# Designing a minibinder against a Bradyrhizobium stress responsive protein

The target is a stress responsive protein from Bradyrhizobium.

Target sequence: MFLHVVMMQFNRDADAQFHQRVQHYCARIKSECDGVAGYDFQPNLASRSDGLDHAVIGAFADSAAHDRYQVSSAHQEMKAYMASFIERLVVCDSEIQTFS

Starting binder: SPLPVYLWFRKRDGREVVVVFVVLNGKEAPFERPADDPEAIDDVIEEIKEEFPDISEEELEEIREFIREFLKSGGKEASNGNYPFVEW

Every structure and outcome here is computed, by modelling the complex and assessing its interface, rather than measured.

## The binder's strands and the surface around target Val71

What does Y83F/P84S/F85T do in the binder's fourth strand?

Prediction: Binding is essentially unchanged, so the starting design remains the template. Binder Tyr83 rests against target Gln76 and Ala80, contacts that Phe83 gives up, and Thr85 loses a faint touch on target Lys79. Ser84 gains a hydrogen bond to that lysine, which may offset the losses.

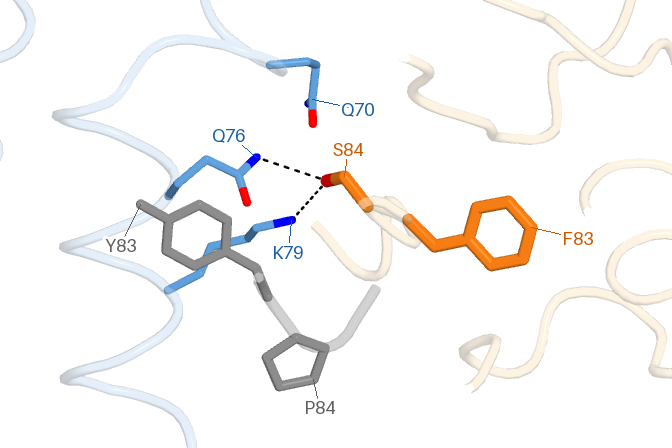
Y83F and P84S near target Gln70, Gln76 and Lys79, with old side chains in gray overlaid on the new pose, new ones in orange and target residues in blue. In every panel, a dashed line is a polar contact in that particular model; the text counts only contacts that most of the models share.

How does Y6F/F21Y/V23I fare in the first two strands?

Prediction: Binding is improved, and this mutant becomes the template. The binder's rings keep their target partners, Val71 and Gln76 for Phe6, and Asp67 and Val71 for Tyr21. Ile23, one carbon larger than valine, now reaches Val71 too. Fuller burial of that hydrophobic side chain may help, though no replacement can be credited alone.

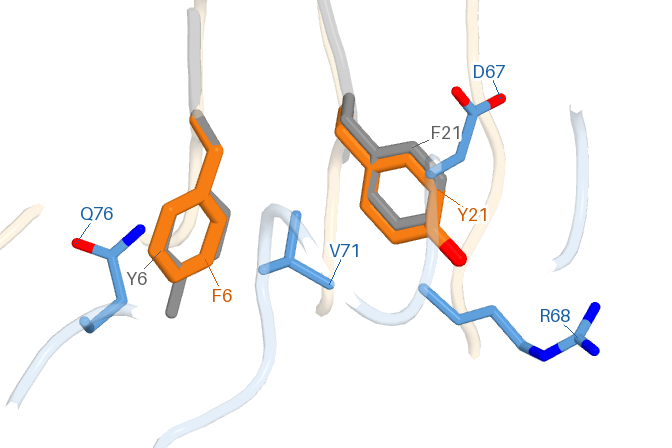
F21Y and Y6F beside target Asp67, Arg68, Val71 and Gln76.

What about E28V, in the third strand?

Prediction: Binding is reduced, and the template keeps Glu28. The glutamate grazes target Arg68, while valine has no lasting contact. A long, polar side chain may suit this edge better, but so faint a contact explains little.

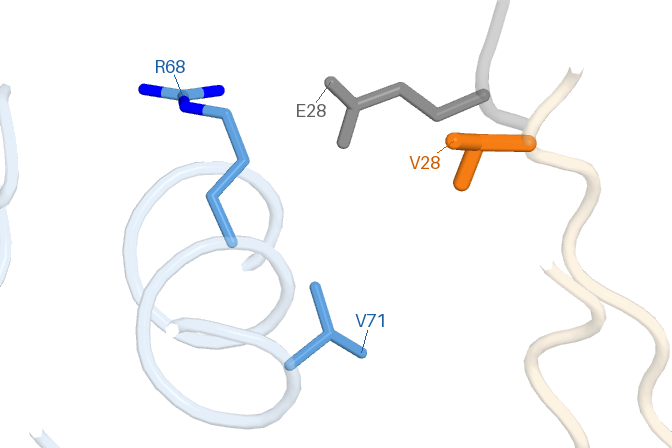
E28V with target Arg68 and Val71.

What happens with W8H/E28Y?

Prediction: The pair reduces binding and is dropped. In the template's first strand, Trp8 spreads across target Asp67, Gln70 and Val71. Histidine would offer less surface, but the mutant cannot be placed reliably, and Tyr28 may share the blame.

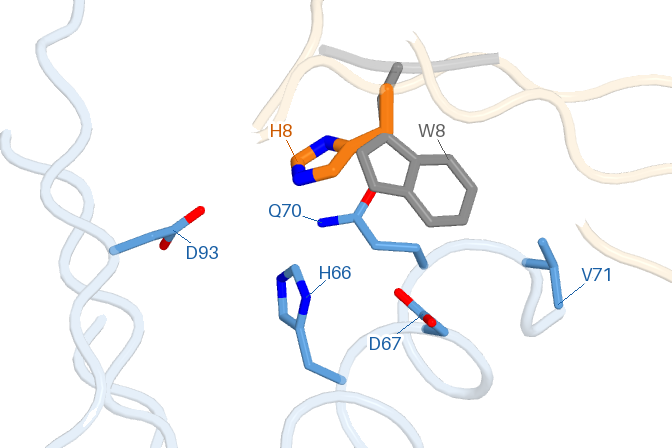
W8H among target His66, Asp67, Gln70 and Val71.

## The binder's helix

Does K49R make a difference?

Prediction: Binding stays about the same, and Lys49 is retained. Both side chains are positive, and neither makes steady contact with the target from this position in the binder's first helix.

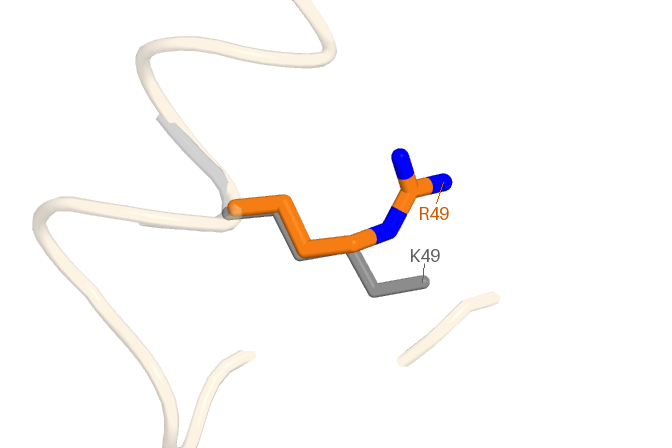
K49R, with no target residue near enough to draw.

## Facing target Asp67, Val71 and Gln76

What follows from F6W/I23V/V86A?

Prediction: Binding is reduced, leaving the template as it is. Binder Trp6 meets the same target residues as Phe6, but Val23 only skims target Val71, and Ala86 in the binder's tail loses a light touch on target Leu89. The larger ring may fit less well, or trimming the other side chains may be the cost.

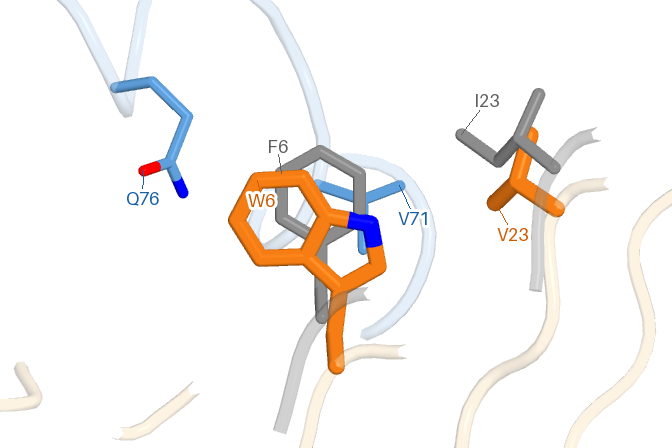
F6W and I23V next to target Val71 and Gln76.

How does W8E fare?

Prediction: Binding is reduced, so binder Trp8 stays. The mutant's placement is uncertain. Glutamate would remove a broad ring from target Val71 and bring a negative charge near target Asp67, and either could hurt.

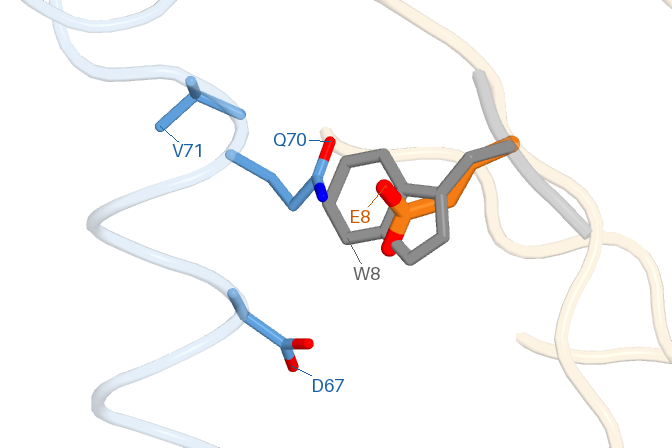
W8E overlaid on the earlier design's pose, with target Asp67, Gln70 and Val71.

What does P4D/E28R do?

Prediction: Binding is improved, and both replacements join the template. Binder position 4, in the first strand, has no lasting target contact before or after. Position 28 shifts from brushing target Arg68 to brushing Val71. These contacts do not explain the gain, and either replacement could be responsible.

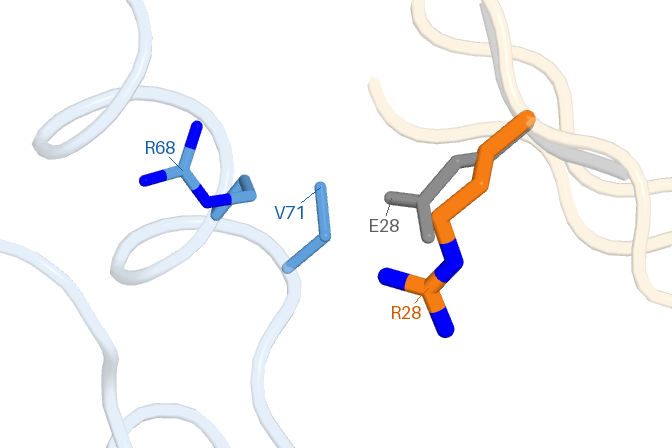
E28R near target Arg68 and Val71.

What if the only replacement is F6S?

Prediction: Binding is greatly reduced, and the template keeps Phe6. Its ring lies against target Val71 and Gln76, whereas the serine mutant has no dependable bound arrangement. A small polar side chain probably leaves that patch uncovered.

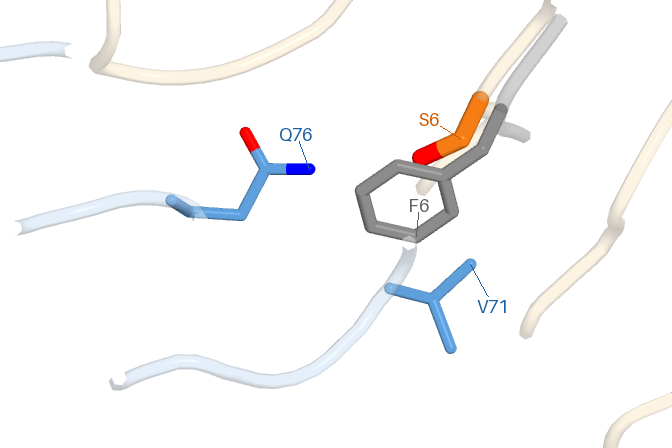
F6S with target Val71 and Gln76.

## The sheet's edges and the C-terminal tail

What is the effect of P84K, in the fourth strand?

Prediction: Binding is greatly improved, making this the new template. Binder Pro84 has no steady partner, and Lys84 only grazes target Gln76. Nearby, binder Val86 settles against target Gln70, while binder Trp88 loses its backbone hydrogen bond to that residue. Removing proline's constraint may let the tail adjust, but the earlier mutant containing P84S brings no gain, so the cause remains unclear.

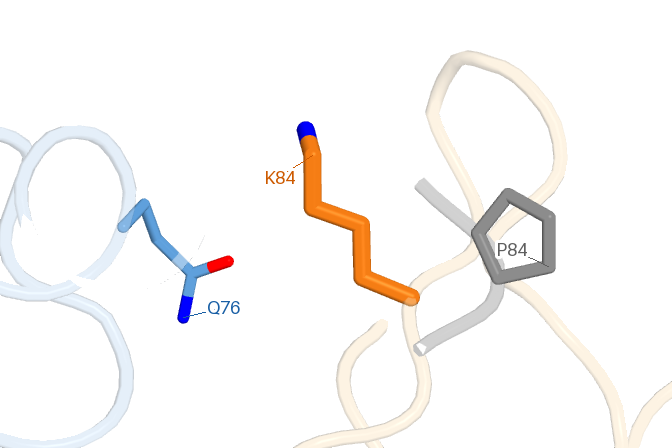
P84K beside target Gln76, with the old binder overlaid on the new pose.

How does Y21W/R28G compare?

Prediction: Binding is sharply reduced, and neither replacement is kept. Binder Trp21 adds target Arg68 to its contacts, Gly28 loses a slight touch on target Val71, and binder Trp88 regains its backbone bond to target Gln70. The contacts hardly account for the drop. Glycine may loosen the strand, or tryptophan may fit awkwardly.

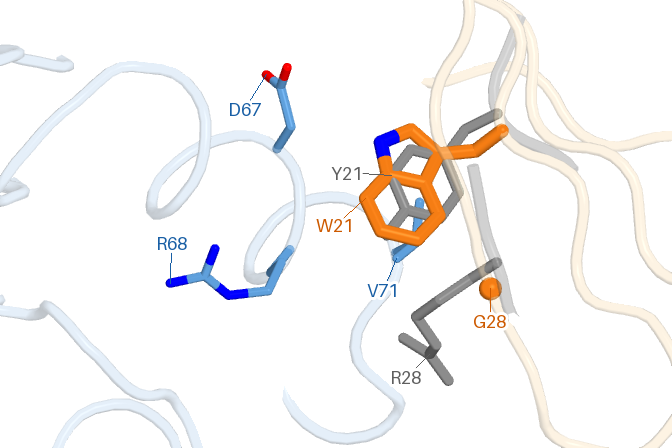
Y21W and R28G with target Asp67, Arg68 and Val71.

What comes of K84E/W88H?

Prediction: The mutant shows greatly reduced binding and is set aside. Binder Trp88 nestles among target Val6, Met8, Val56, His75, Met78, Lys79, Met82 and Leu89, with a backbone hydrogen bond to His75. His88 merely brushes target Leu89 and Val91. Vacating this largely hydrophobic pocket probably outweighs the new salt bridge from binder Glu84 to target Lys79, though losing Lys84 may also matter.

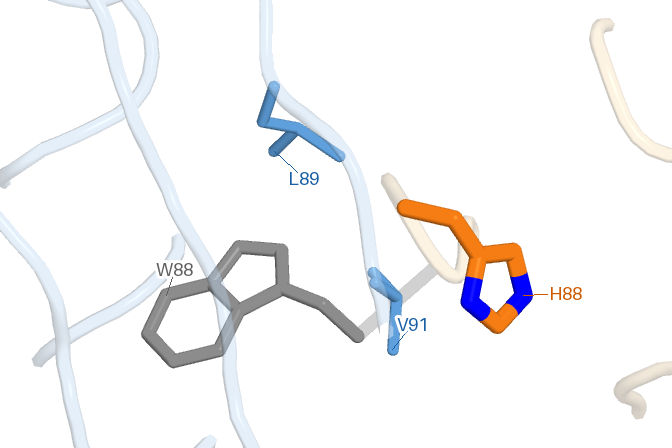
W88H near target Leu89 and Val91, with the old binder overlaid on the new pose.

## The first strand and its partners across the interface

What does F6T do on its own?

Prediction: Binding is reduced, so Phe6 remains. Binder Thr6 still meets target Val71 but misses Gln76. Elsewhere, binder Glu77 forms a salt bridge with target Lys79, binder Lys84 leans on Gln76, and binder Trp88 gains a backbone hydrogen bond to target His4, while binder Val86 leaves target Gln70. The additions apparently cannot make up for the ring.

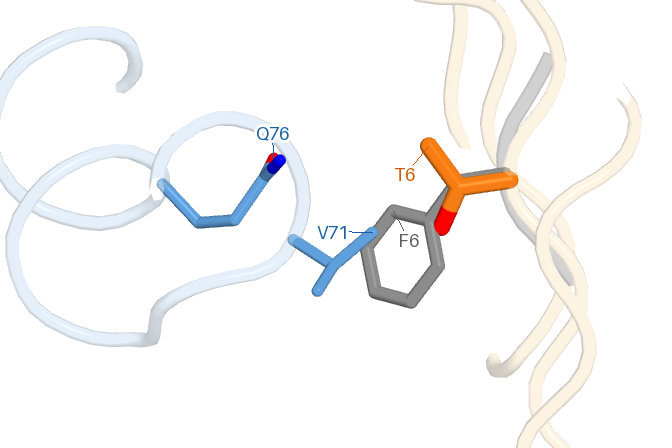
F6T beside target Val71 and Gln76.

What happens with F6L/W88T?

Prediction: Binding is greatly reduced, and the template stands. The model gives no trustworthy complex. Both replacements shrink aromatic side chains, one over target Val71 and one in the pocket, which threonine is probably too small to fill.

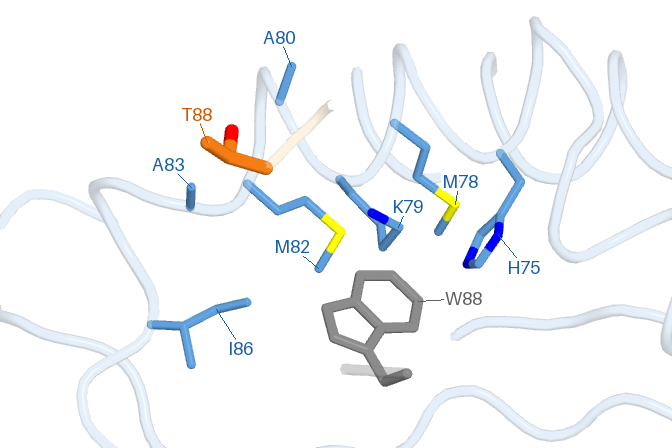
W88T overlaid on the earlier design's pose, with target His75, Met78, Lys79 and Met82.

And with F6L/R28V?

Prediction: Here too binding is strongly reduced, and the mutant is discarded. Its position on the target is uncertain even with binder Trp88 present. Leucine lacks the flat face of Phe6, but valine at binder position 28 is unfavorable in an earlier mutant, so both may contribute.

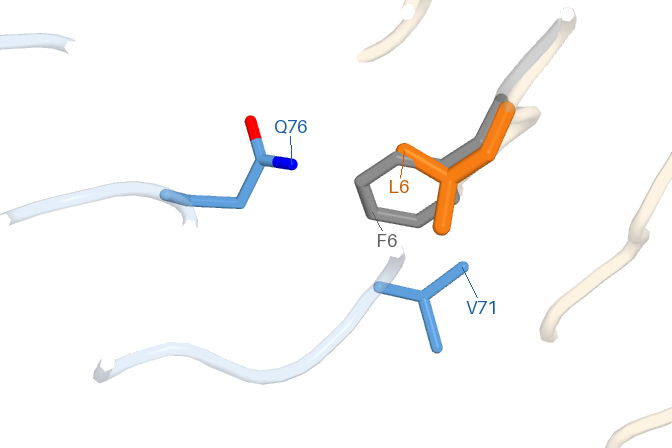
F6L overlaid on the earlier design's pose, with target Val71 and Gln76.

How does F6M/E87A fare?

Prediction: Binding is much reduced, and neither replacement carries forward. Binder Met6 keeps contact with target Val71 and Gln76, while Ala87 only just reaches target Leu89, against which Glu87 rests. A flexible chain may be a poor substitute for a rigid ring, and the thinner tail contact may add to the loss.

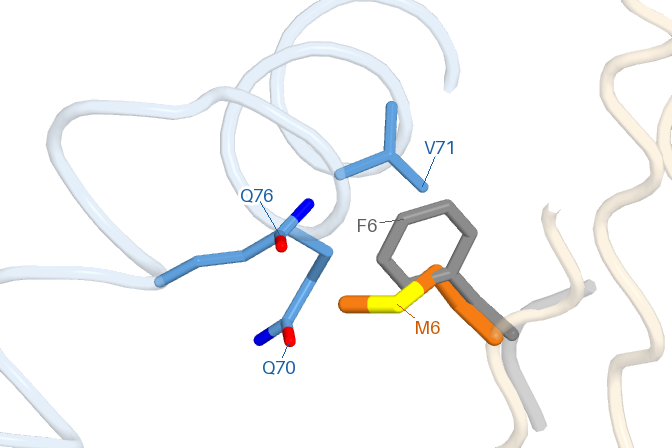
F6M with target Gln70, Val71 and Gln76.

What about R10H/K84L/E87V?

Prediction: The combination greatly reduces binding and is not kept. No reliable complex emerges. Binder Arg10 forms a salt bridge with target Asp67 that a shorter, mostly neutral histidine is unlikely to preserve. Its effect cannot be separated from those of replacing binder Lys84 and Glu87.

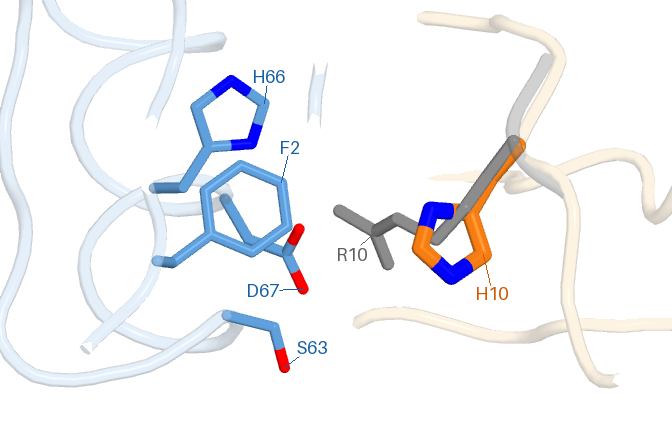
R10H overlaid on the earlier design's pose, with target Ser63, His66 and Asp67.

What does F6V/Y21L/E87A do?

Prediction: Binding is severely reduced, and the template is retained. The mutant cannot be positioned with confidence. Removing two binder rings around target Val71, while shortening the side chain beside target Leu89, plausibly takes away too much contact surface.

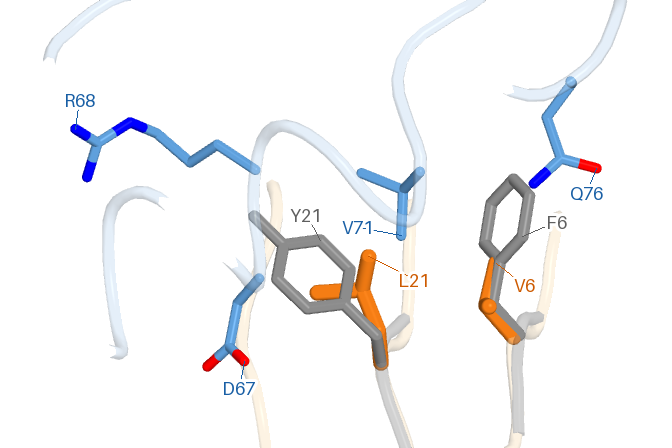
F6V and Y21L overlaid on the earlier design's pose, with target Asp67, Arg68, Val71 and Gln76.

## The whole interface

The best design carries P4D/Y6F/F21Y/V23I/E28R/P84K, and its predicted binding is greatly improved over the start, with a confidently modelled interface.

Final binder: SPLDVFLWFRKRDGREVVVVYVILNGKRAPFERPADDPEAIDDVIEEIKEEFPDISEEELEEIREFIREFLKSGGKEASNGNYKFVEW

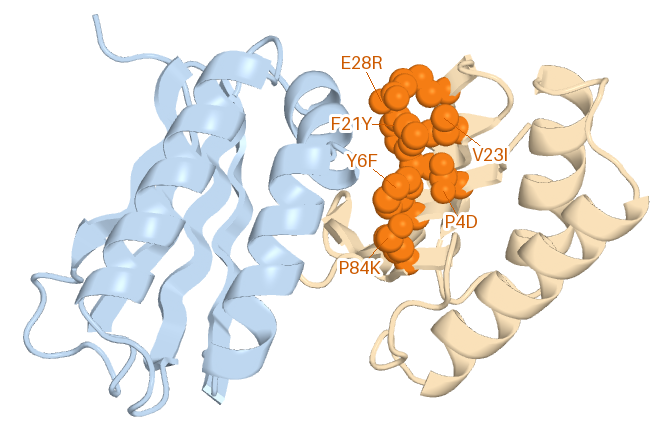
The final complex, with the target in pale blue, the binder in pale orange and side chains that differ from the start as orange spheres.

The predictions favor a binder that covers two regions of this target. Around target Val71, they favor aromatic side chains from the binder's sheet: Phe6 reaching toward target Gln76, and Trp8 and Tyr21 toward target Asp67, which pairs with the binder's positive Arg10. In the pocket lined by target Val6, Met8, Val56, Met78 and Met82, they favor a large hydrophobic ring, supplied by binder Trp88. Beside it, binder Val86 and Glu87 rest on target Gln70 and Leu89, respectively.

At the binder's margins, lysine is strongly preferred to proline at position 84, and Arg28 is favored together with Asp4, although direct contacts explain neither gain. Binder Glu32 sits near the like charge of target Asp67, a possible weakness that no mutant tests.

The predictions argue against small polar residues at binder position 6, glutamate at 8 and valine at 28. Mutants that shrink Arg10, Glu87 or Trp88, or exchange Tyr21 for leucine or tryptophan, also fare poorly, though always alongside other replacements.